User: A tryptophan sits in a loop of dihydrofolate reductase, at the site where this minibinder is modelled. Here are the sequences.

Target: MISMIAAFSKGRVIGKDGEMPWHLPADLKHFKNVTSGHPVLMGRKTFESIGRPLPKRQNIVLTRDKDFTSQGIEVIHDFSEVDPLMADEKEFFVIGGATIYEQLMKKAERLYITEIEATFEGDTHFPPISDLEWKVVSSEKGIVDEKNPYPHTFIIYERI

Starting binder: RPSRLQRVAEEAERQGRLPERVEVPDPIRGGDALRPVTVRRLRAFAELNEGDPSMDRVMDRMADRVEAALLRR

Backbone model:
Amino acid sequence: MISMIAAFSKGRVIGKDGEMPWHLPADLKHFKNVTSGHPVLMGRKTFESIGRPLPKRQNIVLTRDKDFTSQGIEVIHDFSEVDPLMADEKEFFVIGGATIYEQLMKKAERLYITEIEATFEGDTHFPPISDLEWKVVSSEKGIVDEKNPYPHTFIIYERI
Amino acid sequence: RPSRLQRVAEEAERQGRLPERVEVPDPIRGGDALRPVTVRRLRAFAELNEGDPSMDRVMDRMADRVEAALLRR
């Protein structure tokens, strides 16, 4: 099944100038815990922002650039190539960016969302989450401390 | 326990004395390749790679670049 994982601030902001506008170590740890041992799918810009293939996970990069390659990743060029990769996987994570979320939203069955209760300027956004299509099945407030100064909630949505 | 890169990047951001971007080793391209990154991106990279010994050498080189950039300021 396809799951998505994202963190966004007020207005569903996920990025500005190719980067997350916040530093929130608790969310990065949450991301590692949820996705470790599972395949991850991302766009090329997200891969370059992460800066290396993520360990303990199959890394799949979707790009239209037929010449793009990098060690430690699998490159695909069309969404139709995703279905064969999921054949033996219980959970397959879309990790961004905005275009990949938008293209795969209607195929997703589960959303792992970190809602950050703060305002940041942004140029990229997560798609709207309709309460007619999605129900909350888990909600856990994150701990706010000196290293994690923004109020945040880890939410799991499932498709109705 | 935080890596050296985490500690150096946190201190650099606290001081506010670095240029917006620092040239650091690029793990995707490898070798001697460098890439401009923000301190915030370096903190995220250090968090994502905490406890991964395969990245220790490259993160130490990143920390060296941050410290060198601070000395030039």
């Amino acid at each position: 099944m396809i799951s998505m994982i994202a963190a966004f601030s007020k207005g569903r902001v996920i990025g500005k100038d190719g980067e997350m506008p916040w530093h929130l170590p608790a969310d990065l740890k949450h991301f590692k815990n949820v996705t470790s041992g599972h395949p991850v799918l991302m766009g090329r810009k997200t891969f370059e922002s992460i800066g290396r293939p993520l360990p303990k996970r199959q890394n799949i990069v979707l790009t239209r650039d037929k010449d793009f390659t990098s060690q430690g990743i699998e490159v695909i060029h069309d969404f139709s190539e995703v279905d064969p990769l999921m054949a033996d996987e219980k959970e397959f994570f879309v990790i961004g960016g905005a275009t990949i979320y938008e293209q795969l939203m209607k195929k997703a069955e589960r959303l792992y969302i970190t809602e950050i209760e703060a305002t940041f300027e942004g140029d990229t956004h997560f798609p709207p989450i309709s309460d007619l299509e999605w129900k909350v099945v888990s909600s856990e407030k994150g701990i706010v401390d000196e290293k994690n100064p923004y109020p945040h909630t880890f939410i799991i949505y499932e498709r109705i | 326990r935080p890596s050296r890169l985490q500690r150096v990047a946190e201190e650099a951001e606290r001081q506010g004395r670095l240029p917006e971007r620092v040239e650091v080793p690029d793990p995707i391209r490898g070798g001697d390749a460098l890439r401009p990154v923000t301190v915030r991106r370096l903190r995220a990279f250090a968090e994502l790679n905490e406890g991964d010994p395969s990245m220790d050498r490259v993160m130490d080189r990143m920390a060296d670049r941050v410290e060198a950039a601070l000395l030039r300021r």

How do they meet?

Advisor: The binder's second helix lies across the site, from that tryptophan, target Trp22, to target Leu28, Phe31 and Arg52. All structures and binding effects here are computed, not measured. Each mutant is compared with the template, the best design so far. Substitutions are always in the binder, and the partners they touch are the target's.

User: What do p.Thr38Ser, p.Arg41Lys and p.Arg43Tyr do together?

Advisor: Strand residue Thr38 hydrogen-bonds to Glu19. In the second helix, Arg41 grazes Glu19 and Ser49, and Arg43 rests on His23. Predicted affinity is higher, so this mutant becomes the template. Ser38 keeps its bond, Lys41 pairs with Glu19 and hydrogen-bonds to Ser49 and the Gly18 backbone, and Tyr43 covers His23, Pro25 and Leu28. Both the amine and the ring plausibly help.

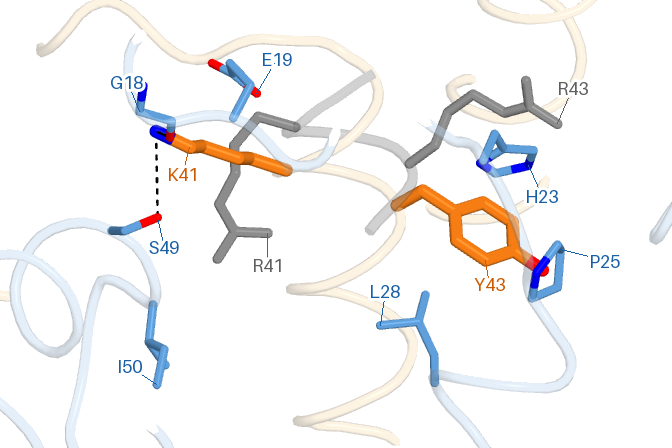
p.Arg41Lys and p.Arg43Tyr near target Glu19, His23 and Leu28, with old side chains gray, new ones orange and target residues blue. Dashes in these pictures mark polar contacts in a single prediction; only those that persist from model to model count as bonds in the text.

User: And p.Arg40Met, p.Ala44Ser and p.Phe45Trp?

Advisor: In that same helix, Arg40 bonds to the Pro21 backbone and lies against Trp22 and His23, Ala44 touches Leu28, and Phe45 meets Arg52. The mutant is predicted to bind far worse. No reliable pose emerges, so the cause is unclear.

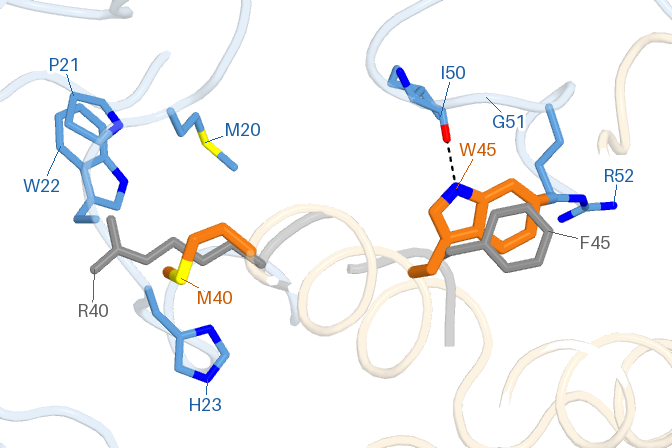
p.Arg40Met and p.Phe45Trp near target Trp22 and Arg52.

User: What about p.Arg35Glu, p.Arg40Glu and p.Ala44Leu?

Advisor: Strand residue Arg35 bonds to the Glu48 backbone, while Arg40 and Ala44 sit by Trp22 and Leu28. Predicted affinity is much lower, and the placement is uncertain. Two charge reversals near target glutamates could be responsible, as could leucine's bulk.

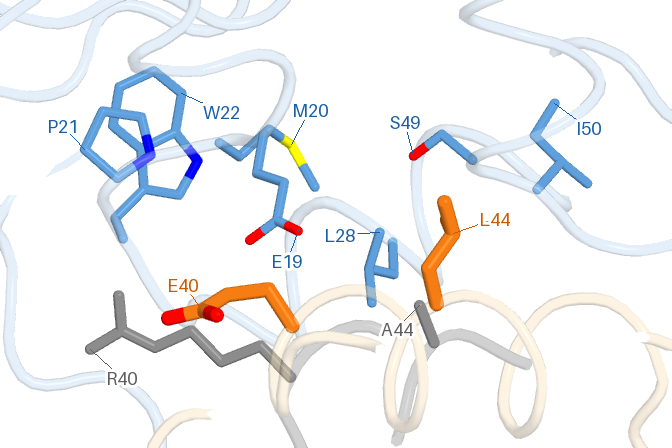
p.Arg40Glu and p.Ala44Leu near target Glu19, Trp22 and Leu28.

User: How do the loop substitutions p.Asp32Ser and p.Glu50Asp fare?

Advisor: Asp32 has no lasting partner, and Glu50 forms a salt bridge with Lys32. Together they are predicted to bind much worse. Asp50 keeps the bridge and Ser32 stays unengaged. Contacts shift elsewhere, but offer no clear explanation.

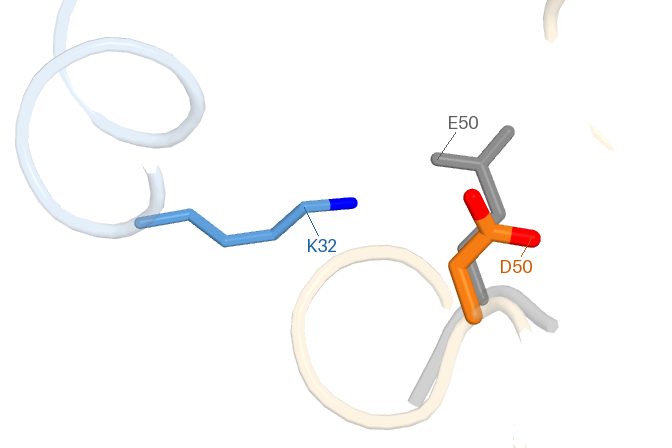
p.Glu50Asp beside target Lys32.

User: What happens with p.Glu13Ser and p.Lys41Glu?

Advisor: Glu13, in the first helix, leans on His23, and Lys41 engages Gly18, Glu19 and Ser49. Predicted affinity is lower. Ser13 loses His23, while Glu41 gives up the hydrogen bonds and sets a negative charge beside Glu19. Repulsion is a likely contributor.

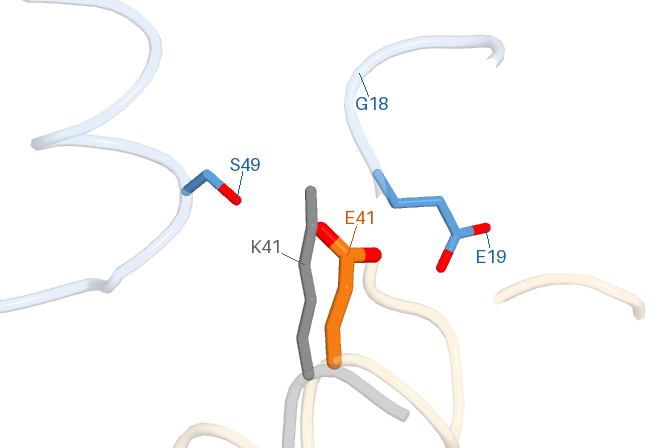
p.Lys41Glu near target Gly18, Glu19 and Ser49.

User: And p.Arg40Tyr alone?

Advisor: Arg40 reaches Trp22, His23 and the Pro21 backbone. With tyrosine there, predicted affinity is far lower. Only the His23 contact survives, suggesting that a rigid ring cannot replace arginine's long, charged hydrogen-bond donor in this loop.

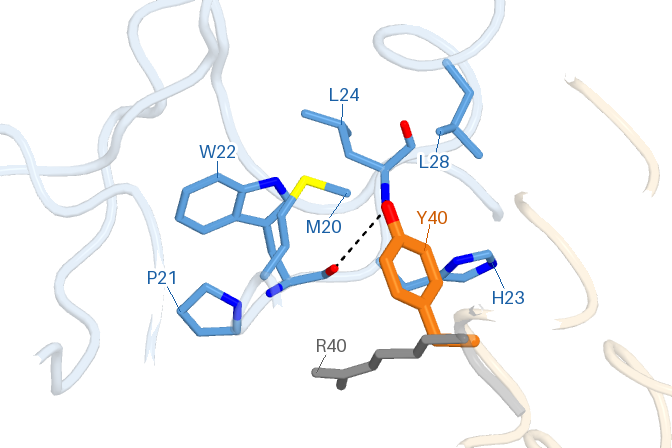
p.Arg40Tyr near target Pro21, Trp22 and His23.

User: What does p.Lys41His do?

Advisor: Lys41 supplies a salt bridge to Glu19 and bonds to Gly18 and Ser49. Predicted affinity is about the same, and the template stays. His41 lies against Glu19 and Ser49 and bonds to the Ser49 backbone, so the salt bridge appears replaceable.

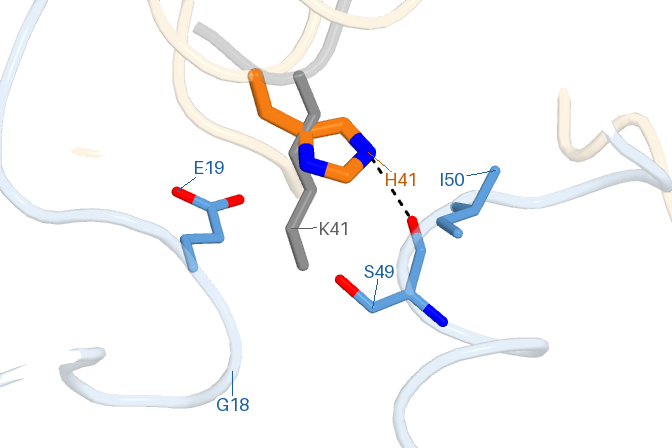
p.Lys41His near target Glu19 and Ser49.

User: How about p.Leu34Tyr with p.Glu50Asp?

Advisor: Leu34, on a strand, has no persistent contact, and Glu50 pairs with Lys32. This mutant is predicted to bind better and becomes the template. Asp50 now bridges both Lys32 and Lys56, while Tyr34 stays unengaged. The second bridge may help, but Asp50 also appears in the mutant with Ser32, so its effect seems to depend on its companions.

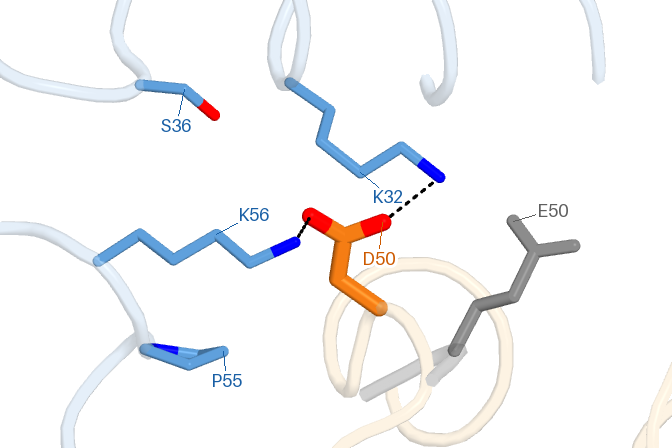
p.Glu50Asp near target Lys32 and Lys56.

User: What of p.Arg40His and p.Ala44Glu?

Advisor: Arg40 spans Pro21 to His23, and Ala44 sits against Leu28. The pair is predicted to bind worse. His40 retains only His23, and Glu44 lies against Met20 and Leu28. The shorter reach at 40 may hurt, as may a charge among nonpolar side chains.

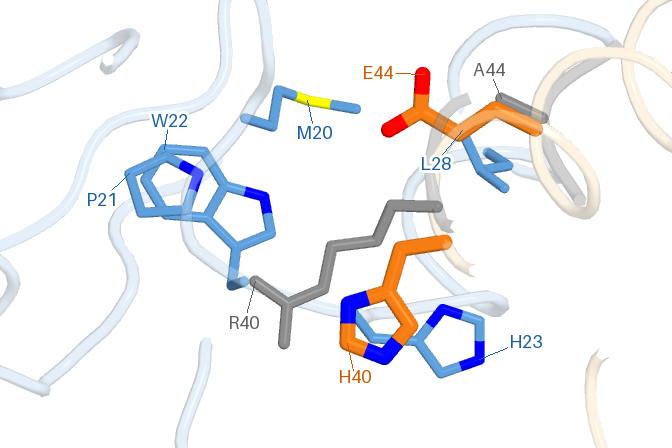
p.Arg40His and p.Ala44Glu near target Met20, His23 and Leu28.

User: And p.Glu13Asp with p.Tyr43Phe?

Advisor: Both original residues touch His23, and Tyr43 also covers Pro25 and Leu28. Predicted affinity is much lower. Phe43 keeps all three partners, but Asp13 only brushes His23, and binder Asp50 loses its Lys56 bridge. The shorter acid and the missing hydroxyl cannot be told apart as causes.

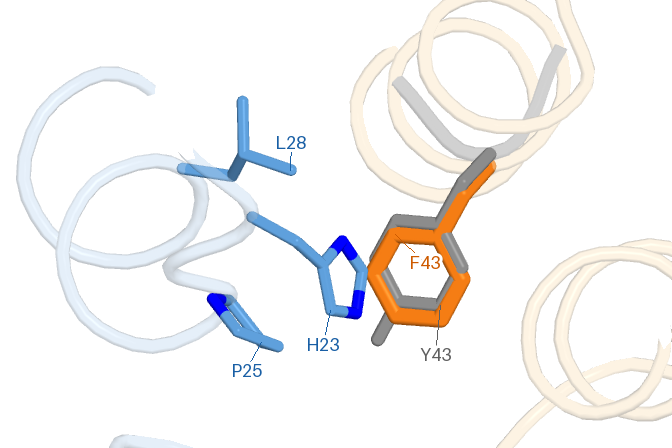
p.Tyr43Phe near target His23, Pro25 and Leu28.

User: What does p.Arg57Ala change?

Advisor: Binder Arg57, in the third helix, makes no steady contact with the target. The mutant is predicted to bind far worse. Ala57 makes none either, yet the binder's bridges from Lys41 to Glu19 and Asp50 to Lys56 disappear. The arginine may support the binder's own shape.

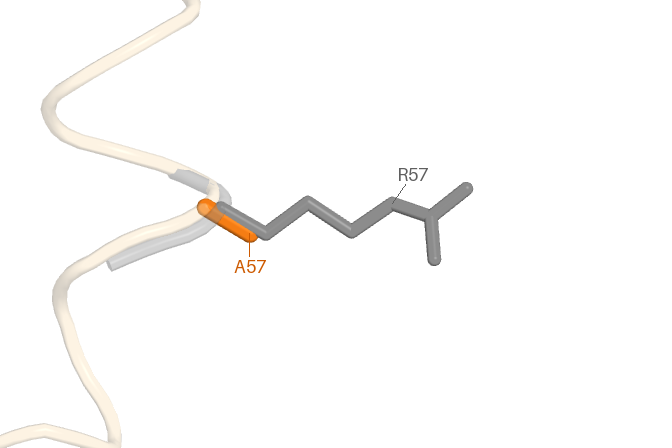
p.Arg57Ala, with no target residue close enough to draw.

User: What about p.Ile28Pro?

Advisor: Ile28, in a binder loop, nestles against Phe47 and Gly51. Proline leaves predicted affinity far lower. It keeps only Gly51, and binder Arg35 and Lys41 lose polar contacts. Reduced nonpolar packing and a constrained backbone are plausible causes.

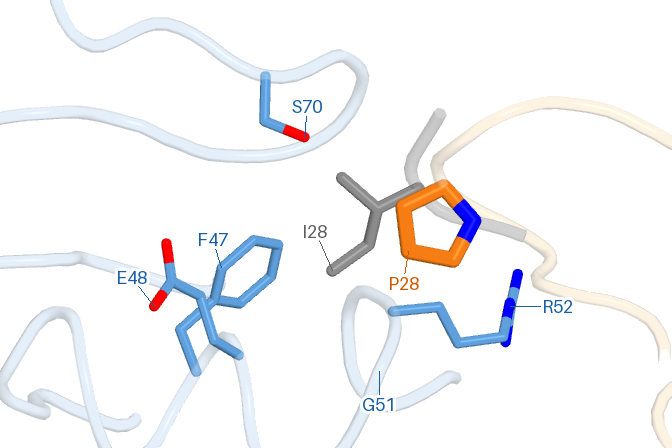
p.Ile28Pro near target Phe47 and Gly51.

User: And p.Ile28Leu?

Advisor: Again the starting contacts are Phe47 and Gly51. Predicted affinity is essentially unchanged, so the template keeps isoleucine. Leucine holds both partners and adds Glu48, suggesting that a similarly sized aliphatic chain serves equally well.

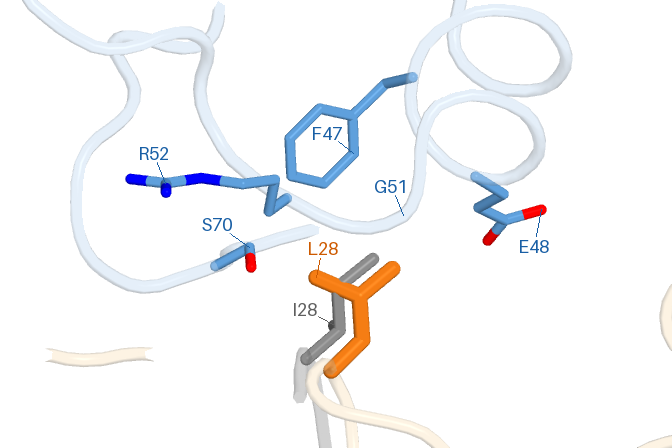
p.Ile28Leu near target Phe47, Glu48 and Gly51.

User: What if p.Ile28Leu comes with p.Glu10Lys and p.Arg40Gln?

Advisor: Ile28 touches Phe47 and Gly51, first-helix Glu10 bonds to His23, and Arg40 spans Pro21 to His23. The combination is predicted to bind much worse. Leucine sits as it does alone, Lys10 approaches the like-charged Lys147, and Gln40 makes only a bond to the Trp22 backbone. Since leucine alone is neutral, suspicion falls on the other two.

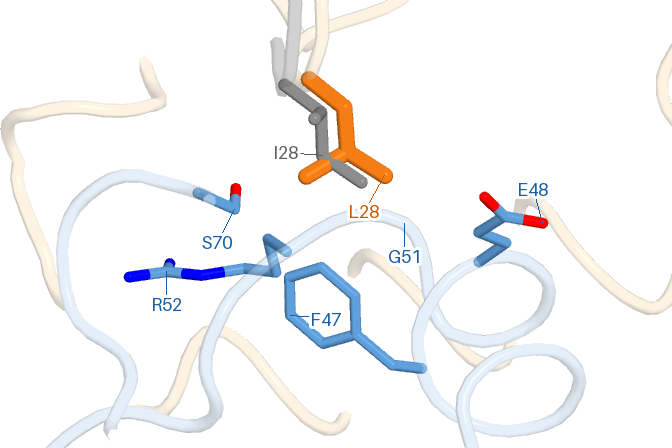
p.Ile28Leu, in the triple mutant, near target Phe47, Glu48 and Gly51.

User: How does p.Pro27Val fare?

Advisor: Loop residue Pro27 just grazes Gly51. Predicted affinity is higher, making this the new template. Val27 only skims Gly51 and Arg52, which hardly explains the gain, but a freer loop may let the binder settle differently. Binder Glu10 trades His23 for a bridge to Lys147, Leu18 meets His23, and Asp50 makes a backbone bond to Lys56, while Arg40 lets go of Pro21.

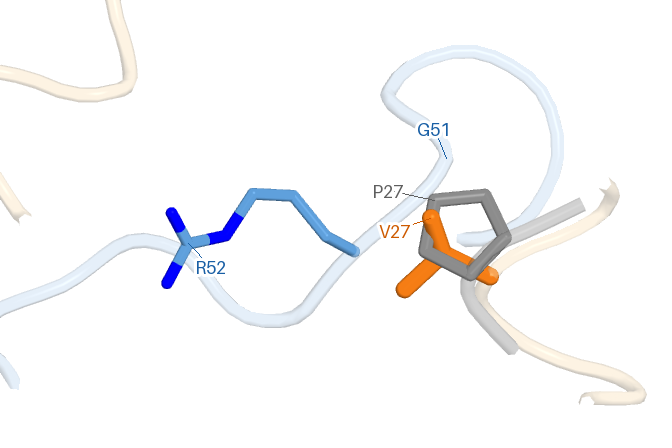
p.Pro27Val near target Gly51 and Arg52.

User: And p.Arg40Asp, p.Leu48Ala and p.Asp50Glu?

Advisor: In this template, Arg40 pairs with Glu19, second-helix Leu48 lies against Phe31 and Leu54, and Asp50 engages Lys32 and Lys56. Predicted affinity is far lower, with no dependable pose. An acid facing Glu19 and lost hydrophobic bulk at 48 are both candidate causes.

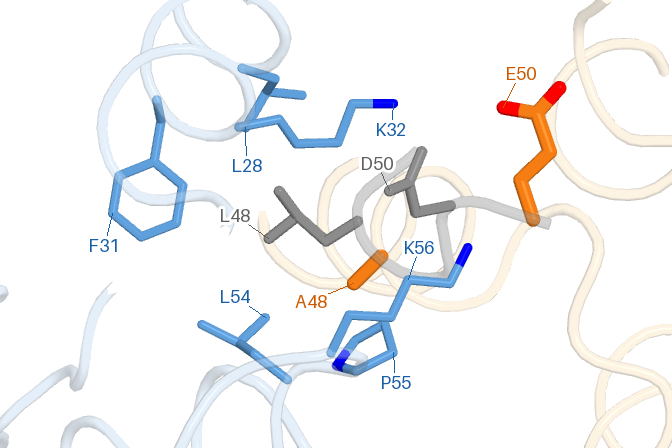
p.Leu48Ala and p.Asp50Glu, overlaid on the template's pose, near target Phe31, Lys32, Leu54 and Lys56.

User: What does p.Ile28Trp do?

Advisor: Ile28 now touches Phe47, Glu48 and Gly51. Tryptophan is predicted to bind much worse. It bonds to the Glu48 backbone but misses Phe47, and binder Arg35 loses its own bond to Glu48. The ring is probably too large to sit as isoleucine does.

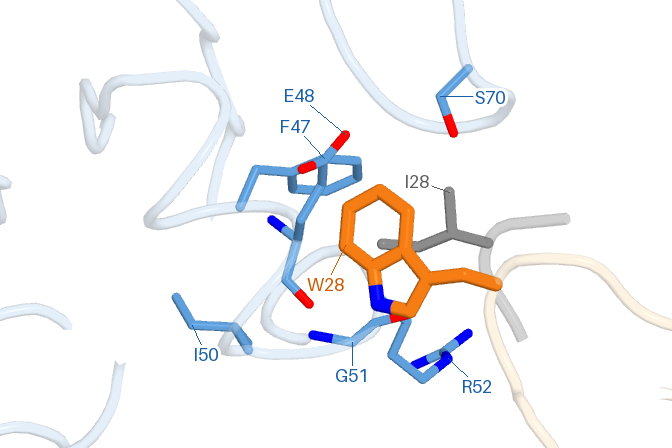
p.Ile28Trp near target Phe47, Glu48 and Gly51.

User: And p.Glu47Tyr, p.Asn49Val and p.Asp50Ala?

Advisor: Second-helix Glu47 lies along Leu28 and Lys29 and, like Asp50, bridges to Lys32. Asn49 hydrogen-bonds to Arg52. Predicted affinity is much lower. Tyr47 keeps Leu28 and Lys29, Val49 meets Pro55, and Ala50 has just a backbone bond to Lys32. Losing both salt bridges and the Arg52 bond likely outweighs the new packing.

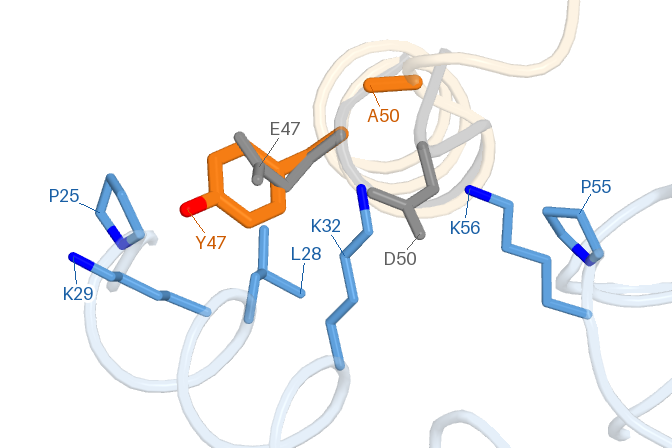
p.Glu47Tyr and p.Asp50Ala near target Leu28, Lys29 and Lys32.

User: Which design is best overall?

Advisor: It is the template carrying p.Pro27Val, p.Leu34Tyr, p.Thr38Ser, p.Arg41Lys, p.Arg43Tyr and p.Glu50Asp. It is predicted to bind far better than the start, with a confidently modelled interface.

Final binder: RPSRLQRVAEEAERQGRLPERVEVPDVIRGGDAYRPVSVRKLYAFAELNDGDPSMDRVMDRMADRVEAALLRR

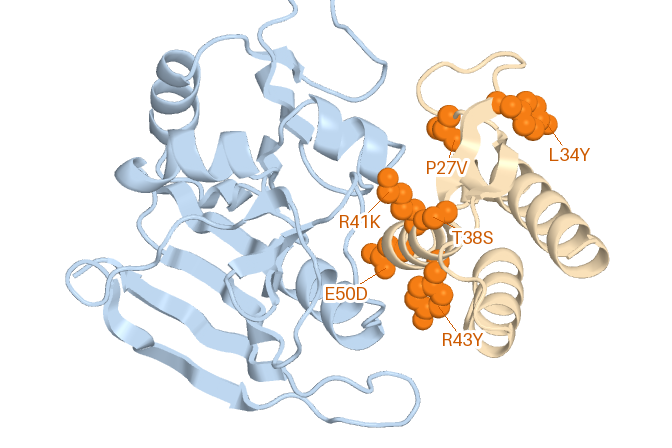
The final complex, with the target pale blue, the binder pale orange and side chains that differ from the start as orange spheres.

User: What does this target want from a binder?

Advisor: The predictions favor a helix with nonpolar contacts flanked by complementary charges. Binder Tyr43, Ala44 and Leu48 cover target Pro25, Leu28, Phe31 and Leu54, and binder Phe45 lies against target Gly51 and Arg52. Near target Glu19, they favor arginine at binder position 40 and lysine or histidine at 41. Acids at binder 47 and 50 suit target Lys32, while binder Asn49 and Asp52 meet target Arg52. Binder position 28 takes isoleucine or leucine against target Phe47, and valine is preferred to proline at 27.

The predictions argue against tyrosine at binder 40, proline or tryptophan at 28, and trimming binder Arg57 to alanine, despite its distance from the target. Acids facing target Glu19 and removal of the acids facing target Lys32 also look unfavorable, though that evidence comes only from combined substitutions.